Scientist: The starting design is an antibody Fv against an acyl carrier protein from the Bacteroidota/Chlorobiota group.

Target: MSTIINRDSLLELLSTRLQLLEIEKGDVDTEQSLFEQGILDSLSFLEFAVEIEGKYDIELDFSELEPTEFNSIEKLSKIIENAN

Starting design: VH: DVQLQESGPSLVKPSQTLSLTCSVTGDSLTNGQWSWIRKFPGNRLEYMGFVYTSRIRFYNPSLKSRISITRDTSKNQYYLDLNSVTTEDTATYYCANLVNGYWGQGTLVTVSA VL: DIVLTQSPATLSVTPGNSVSLSCRASQSVFNVLHWYQQKSHESPRLLIKYASTLESGIPSRFSGSGSGTDFTLSINSVETEDFGMYFCQQGDFFPHTFGGGTKLEIK

Predicted starting complex, target first:
């Protein structure tokens, strides 16, 4: 339930970048890697992670995660849900 | 001008912890991605990990729980700790900011009994 | 991990001639591919960022091209100071990875 709400919030945080890439929110695959979709690279992901921390008031530490555990909207939503 | 300088021991015994310091001048650690990279004999480069902002960090899975990268913004320094070293950890260690292309001079660390 | 394969491993050239160095990625890195030069006893020096953007202070005889999986560094009219190692590096996905390098040496 909160995962669905957080998905829309995460897509909203990406809206400026999606606009620059000329990608519609509805065309984002929320289960596929944001990196493989060309939406994020390693630097822009770090910037996005900072925005997530601010919006949800949480701490993110990826040192214990494999990259495939945090690379999609769906996976990030679950990480945020579990941190709240 | 931004300068990065590695410091620490040049010789470490197997099973000990390798500890290095990177001193940064000309830029603040609160800006950007601060990394450790090592170059093995034979010119193979390995990205070890980074610290970014106060809380975000990433370690290469190949180094798992052996690695820790920390920082002290008041000294404008960041650090590498690599636990349980073996002779295979012998390399030239660089601190770097790859986004801006800043590299230290590199420091050779030899792991030998 | 994304594997970067550089070819050739060694390239012998007479100063004044032009060369091209290849970097091939195991999956698309889009344009997030960078080129470094490393001379003996020096640290790496960034030449080209994001496939084709020349770094400030780098001579215009260096240029980069490519996207996706195939990338090229070109040196027009090689000078004696250009000899050394050249590495490509991807910053698209974690961990960042480097190619095995191309050694540019005098013929």
């Amino acid at each position: 339930m909160s995962t669905i709400i957080n998905r829309d919030s995460l897509l909203e945080l990406l809206s400026t970048r999606l606009q620059l890439l000329e990608i519609e929110k509805g065309d984002v695959d929320t289960e596929q890697s944001l990196f493989e979709q060309g939406i994020l690279d390693s630097l822009s992901f770090l910037e996005f992670a900072v925005e997530i921390e601010g919006k949800y008031d949480i701490e993110l530490d990826f040192s214990e995660l494999e990259p495939t555990e945090f690379n999609s909207i769906e996976k990030l939503s679950k990480i945020i849900e579990n941190a709240n | 001008d931004v300068q990065l300088q590695e410091s620490g021991p040049s010789l470490v015994k197997p099973s000990q912890t390798l500890s290095l310091t990177c001193s940064v001048t000309g830029d603040s650690l609160t800006n950007g991605q601060w990394s450790w990279i090592r170059k093995f004999p034979g010119n193979r480069l390995e990205y070890m990990g980074f610290v970014y902002t106060s809380r975000i960090r990433f370690y290469n899975p190949s180094l798992k729980s052996r690695i820790s990268i920390t920082r002290d913004t008041s000294k404008n320094q960041y650090y590498l700790d690599l636990n349980s070293v073996t002779t295979e950890d012998t390399a030239t260690y660089y601190c770097a900011n790859l986004v801006n292309g800043y590299w230290g001079q590199g420091t050779l660390v030899t792991v030998s009994a | 991990d994304i594997v970067l394969t550089q070819s050739p491993a060694t390239l012998s050239v007479t100063p004044g001639n032009s060369v091209s160095l290849s970097c091939r990625a195991s999956q698309s890195v889009f344009n997030v591919l960078h080129w470094y030069q490393q001379k003996s006893h020096e640290s790496p020096r960034l030449l080209i960022k994001y496939a084709s953007t020349l770094e400030s202070g780098i001579p215009s005889r260096f240029s980069g091209s490519g996207s996706g999986t195939d990338f090229t560094l070109s040196i027009n009219s090689v000078e004696t100071e250009d000899f050394g190692m050249y590495f490509c590096q991807q910053g698209d996905f974690f961990p960042h990875t480097f190619g095995g390098g191309t050694k540019l040496e005098i013929k």

Numbering runs sequentially along the target, heavy chain (HC) and light chain (LC). How does the binder sit?

Colleague: HC CDR-H2 lies against the target's helical A49, V50 and E53 and the following loop. LC CDR-L3 hydrogen-bonds to target S42 and meets the hydrophobic F35, F45 and F70. All structures and binding effects here are predicted by a model, not measured in a laboratory.

Scientist: The first step is LC F30->L in CDR-L1, where the ring rests against target G38. Is the binder predicted to attach better?

Colleague: No, far less well, with no reliable pose. A flat ring may suit the exposed backbone around glycine better than branched leucine.

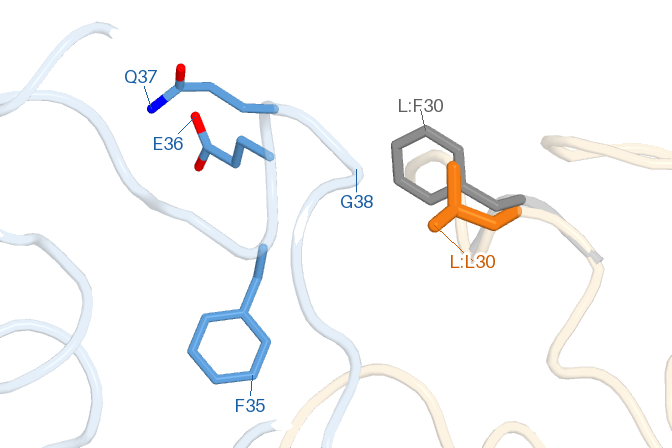
LC F30->L overlaid on the earlier pose near target F35 to G38, with the old side chain gray, the new orange and target residues blue. Throughout, dashed lines are the polar contacts of just the one model drawn; some don't hold up in repeat predictions, and the text doesn't count them.

Scientist: Do LC V32->L and D92->S enhance binding? V32 touches target D41, and D92, in CDR-L3, bonds backbone to backbone with target S42.

Colleague: No, predicted binding drops sharply and the placement becomes uncertain. Leucine might crowd D41, but either mutation could be responsible.

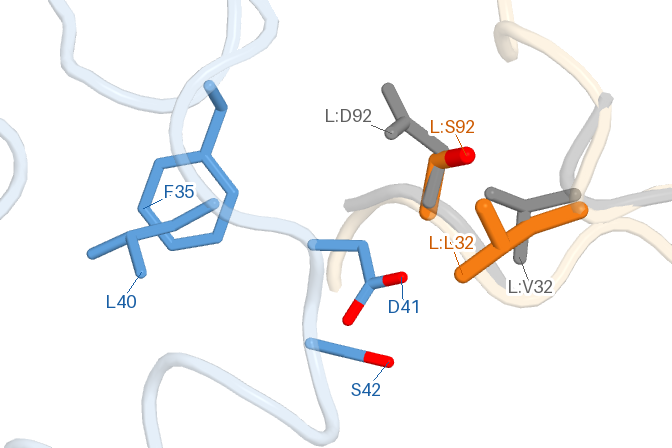
LC V32->L and D92->S overlaid on the earlier pose near target D41 and S42.

Scientist: HC I56, in CDR-H2, nestles among target A49, V50, E53 and F62. Would you expect I56->S to destabilise the complex?

Colleague: Yes, severely, and no convincing pose remains. Small, polar serine probably leaves this largely hydrophobic pocket unfilled.

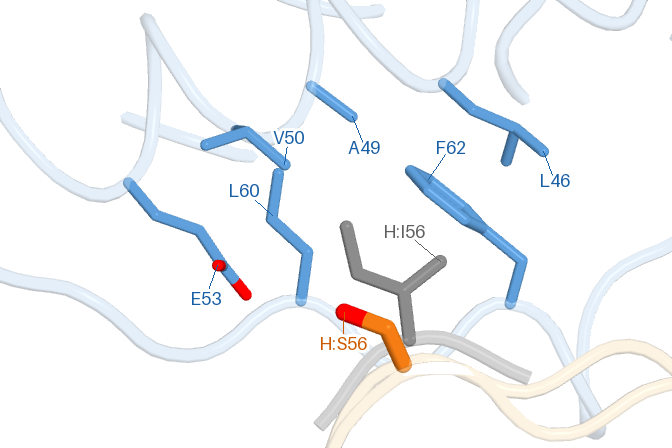
HC I56->S overlaid on the earlier pose near target A49, V50, E53 and F62.

Scientist: In CDR-L3, LC F93 touches target F35, P67 and N71, while LC F94 meets F35, S42, F45, P67 and F70. Is F93->L with F94->Y an improvement or a regression?

Colleague: A predicted regression, with uncertain contacts. Losing one ring or adding a hydroxyl to the other could disturb this oily patch.

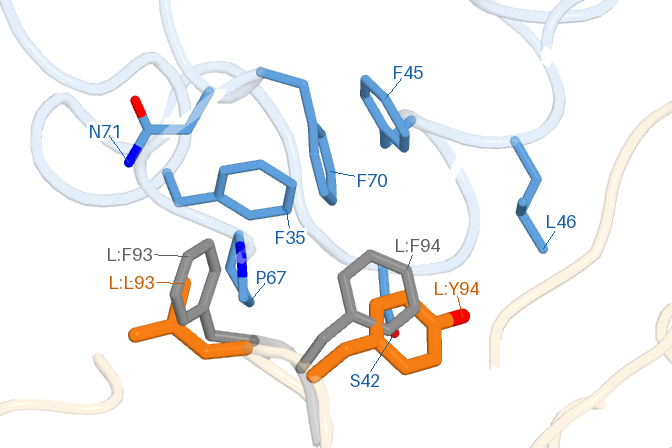
LC F93->L and F94->Y near target F35, F45, P67 and F70.

Scientist: Briefly, HC F50->R with LC F93->A, and binding? F50 lies on target L46, and F93 on F35, P67 and N71.

Colleague: They greatly impair predicted binding, leaving the pose unresolved. Both a charge beside leucine and a missing ring are plausible causes.

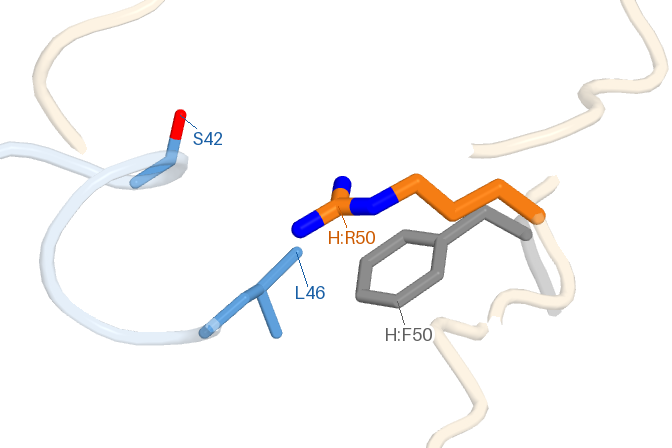
HC F50->R overlaid on the earlier pose near target S42 and L46.

Scientist: If we make HC I56->V, in the pocket by target V50 and F62, plus LC F93->L, by target F35, do we lose affinity?

Colleague: Yes, predicted affinity falls steeply, without a dependable pose. Both shrink hydrophobic side chains, possibly loosening the fit.

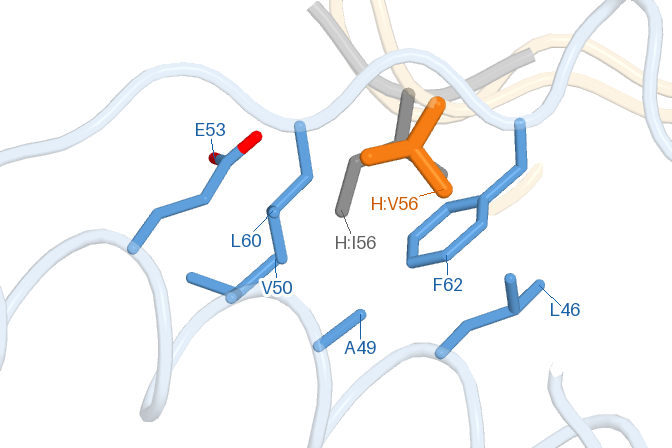
HC I56->V near target A49, V50, E53 and F62.

Scientist: HC Y52, in CDR-H2, covers target L46 and V50, and LC V32 touches D41. Does the binder attach better with Y52->D and V32->D?

Colleague: No, much less well in the prediction, which settles on no pose. The added carboxylates may be repelled by this acidic target.

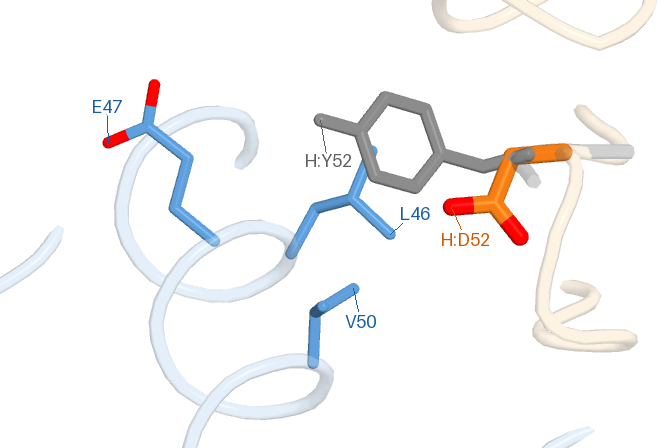
HC Y52->D near target L46, E47 and V50.

Scientist: Do HC F50->Y and R57->G enhance binding? F50 contacts target L46, while R57 only grazes D61, F62 and S63.

Colleague: No, they strongly reduce modelled binding, and the pose is unreliable. The hydroxyl may fit poorly, or glycine may slacken CDR-H2.

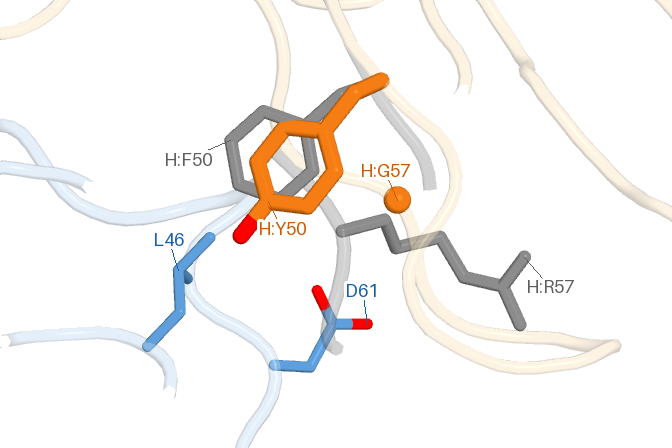
HC F50->Y and R57->G overlaid on the earlier pose near target L46 and D61.

Scientist: Would HC Y52->R alone, replacing the ring over target L46 and V50, destabilise the complex?

Colleague: Yes, it is predicted to be greatly destabilised, with no clear placement. Even with target E47 nearby, hydrophobic coverage seems to matter more than charge.

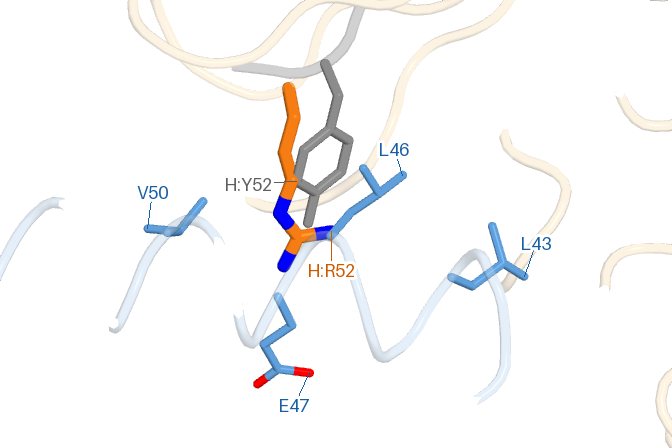
HC Y52->R near target L46, E47 and V50.

Scientist: HC V99, in CDR-H3, touches target L43, and LC F30 touches G38. Is V99->T with F30->L an improvement or a regression?

Colleague: A large predicted regression, without a trustworthy pose. F30->L did that alone, so we learn little about threonine.

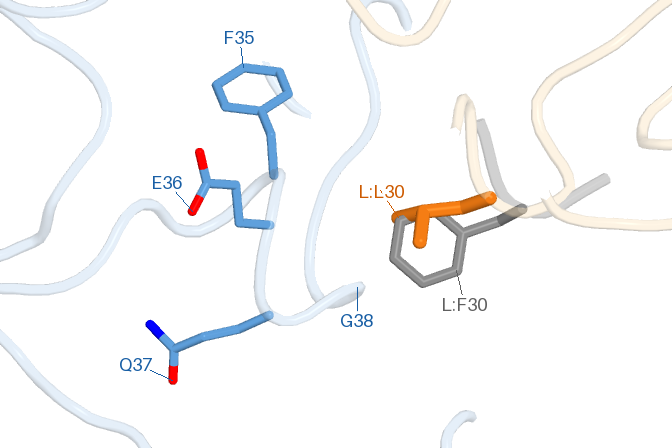
LC F30->L near target F35 to G38.

Scientist: What about HC R57->L with Y59->S, and binding? R57 brushes target D61 to S63, and Y59 rests on S63.

Colleague: They badly impair predicted binding and leave the contacts uncertain. Losing the charge near D61 or the ring on S63 might explain it.

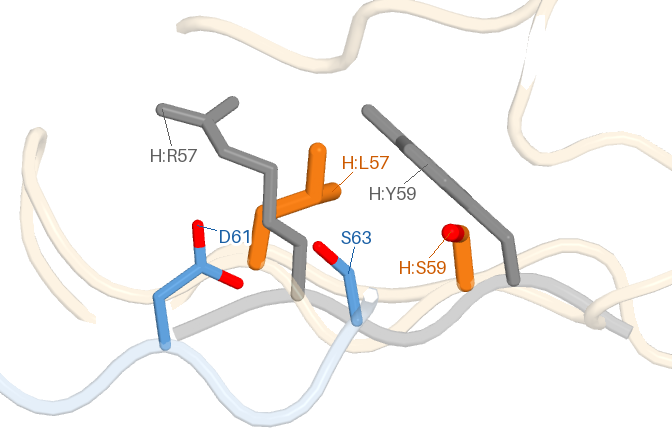
HC R57->L and Y59->S near target D61 and S63.

Scientist: If we make LC F30->Y, by target G38, and LC F94->W, by target F35, F45 and F70, do we lose affinity?

Colleague: Yes, computed affinity falls, and the pose is doubtful. Both stay aromatic but grow, so crowding at either site is possible.

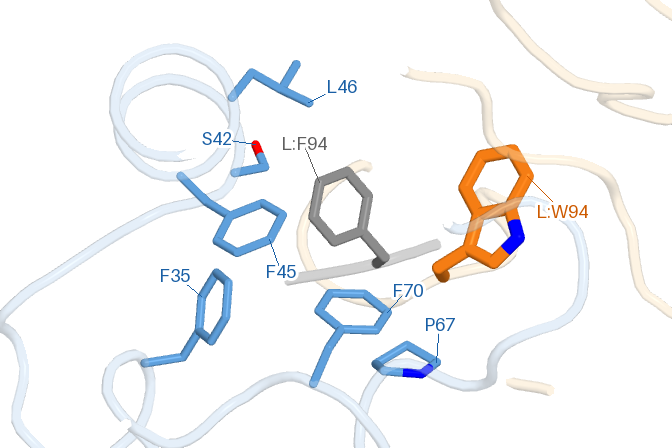
LC F94->W near target F35, F45, P67 and F70.

Scientist: HC R55, in CDR-H2, forms a salt bridge with target E53 and touches E59, while HC V99 meets L43. Does the binder attach better with R55->S and V99->A?

Colleague: Yes, it is predicted to attach better, and both carry forward. S55 hydrogen-bonds to target E53 and the L60 backbone, still touching E59. HC R57 gains a backbone bond with target F62, while A99 has no steady contact. Serine may let the loops lie closer, though neither mutation is isolated.

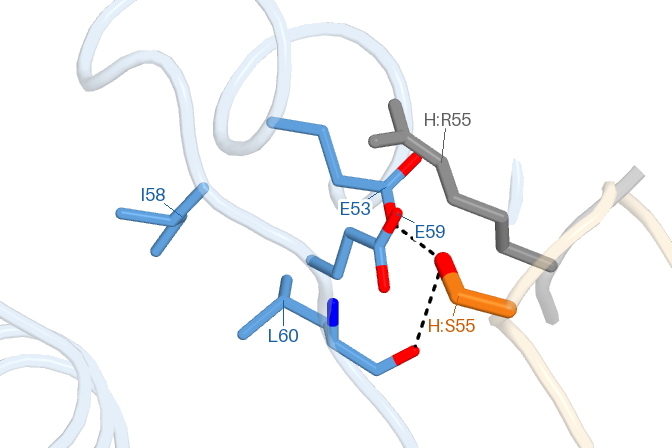
HC R55->S near target E53, E59 and L60.

Scientist: Do HC S54->K and LC F30->H enhance binding further? S54, in CDR-H2, has no consistent target contact, and F30 rests on G38.

Colleague: Yes, predicted binding rises greatly, making this the best design so far. K54 forms a salt bridge with target E59, and H30 lies against E36 and G38. LC F93 trades target P67 for E36. Lysine complements the acidic loop and histidine keeps a flat ring, so either may contribute.

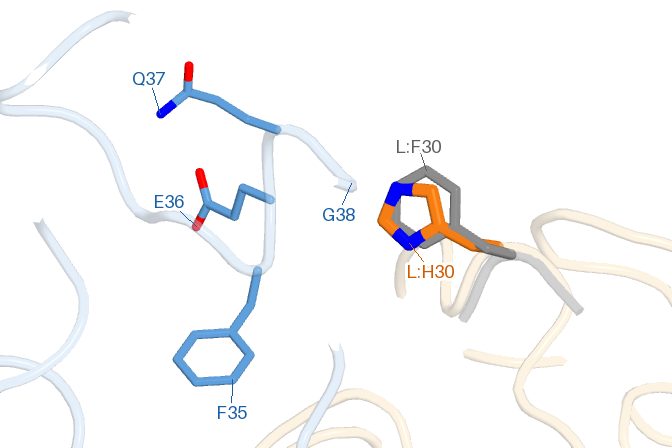
LC F30->H near target E36 and G38.

Scientist: LC F94 now contacts target F35, S42, F45, L46, P67 and F70. Would you expect F94->M to destabilise the complex?

Colleague: Yes, drastically, and no reliable pose emerges. Methionine is hydrophobic too, so phenylalanine's rigid shape probably matters.

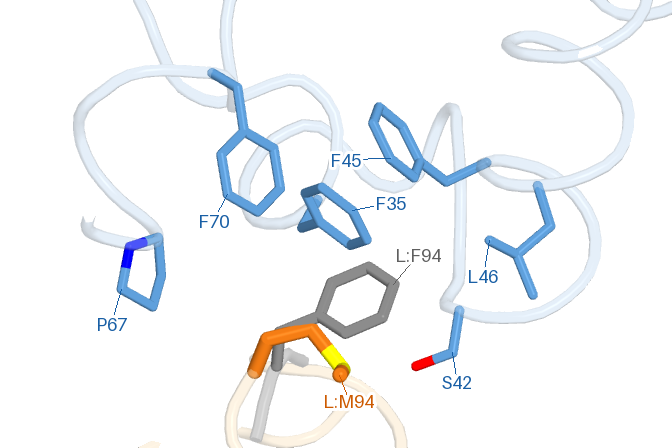
LC F94->M near target F35, F45, L46 and F70.

Scientist: LC D92 bonds through its backbone to target S42. Is D92->N an improvement or a regression over the best design so far?

Colleague: A predicted improvement, and it is kept. N92 retains that bond and adds one to the target F35 backbone. LC H30 also bonds there, while losing its packing against E36. The amide can donate a hydrogen bond, unlike charged aspartate, and probably eases repulsion near target D41.

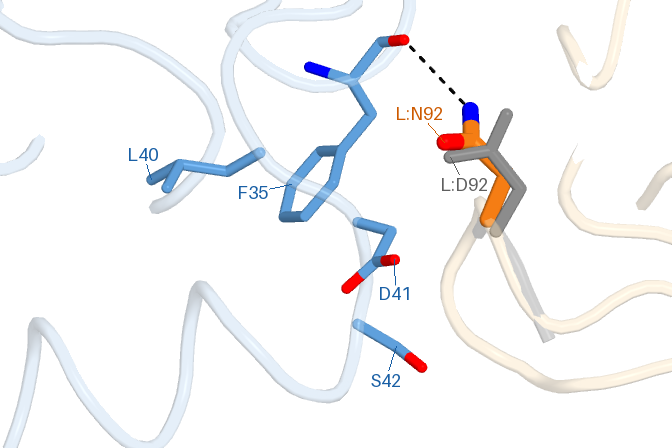
LC D92->N near target F35, D41 and S42.

Scientist: Briefly, HC Y52->I and binding? The tyrosine spans target L46 and V50.

Colleague: It impairs predicted binding. I52 keeps L46 but loses V50, although LC N92 and F93 gain backbone hydrogen bonds to target S42. Hydrophobicity alone seems insufficient without the ring's reach.

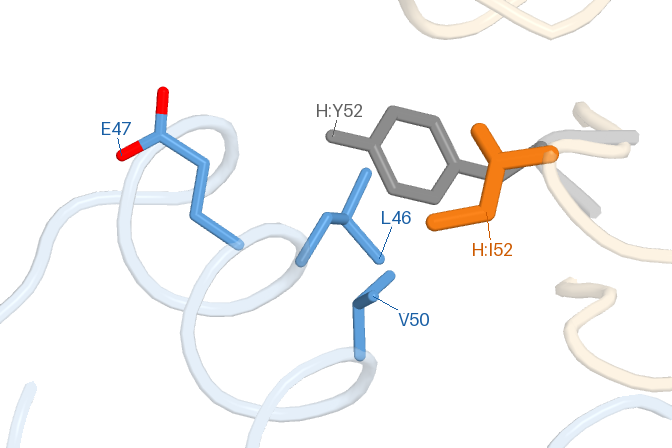
HC Y52->I near target L46 and V50.

Scientist: Which design comes out best overall?

Colleague: The one carrying HC S54->K, R55->S and V99->A with LC F30->H and D92->N. It is predicted to bind far better than the start, with a confidently modelled interface.

Final design: VH: DVQLQESGPSLVKPSQTLSLTCSVTGDSLTNGQWSWIRKFPGNRLEYMGFVYTKSIRFYNPSLKSRISITRDTSKNQYYLDLNSVTTEDTATYYCANLANGYWGQGTLVTVSA VL: DIVLTQSPATLSVTPGNSVSLSCRASQSVHNVLHWYQQKSHESPRLLIKYASTLESGIPSRFSGSGSGTDFTLSINSVETEDFGMYFCQQGNFFPHTFGGGTKLEIK

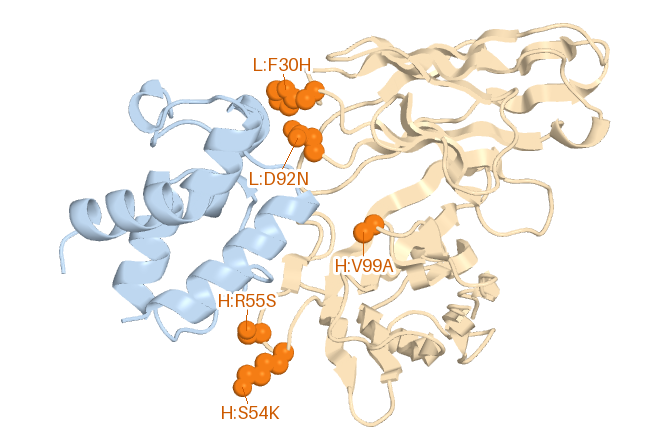
The final complex, with the target pale blue, the binder pale orange and side chains differing from the start as orange spheres.

Scientist: So what does this target want from a binder?

Colleague: The predictions favor a closely fitted hydrophobic core: phenylalanine at LC 94 against target F35, F45 and F70, isoleucine at HC 56 by A49, V50 and F62, and tyrosine at HC 52 across L46 and V50. HC F50 and LC F93 look worth keeping, though they changed only alongside other mutations.

At the edges, they favor positive charges facing acids: in the final model, HC K54, R57 and K64 pair with target E59, D61 and E66. Hydrogen bonds complete the fit, from HC S55 to target E53, LC H30 and N92 to the backbone around F35, and CDR-L3 to S42.

They argue against reshaping the core side chains, putting charge over target L46 and V50, using leucine at LC 30, or leaving an acid at LC 92.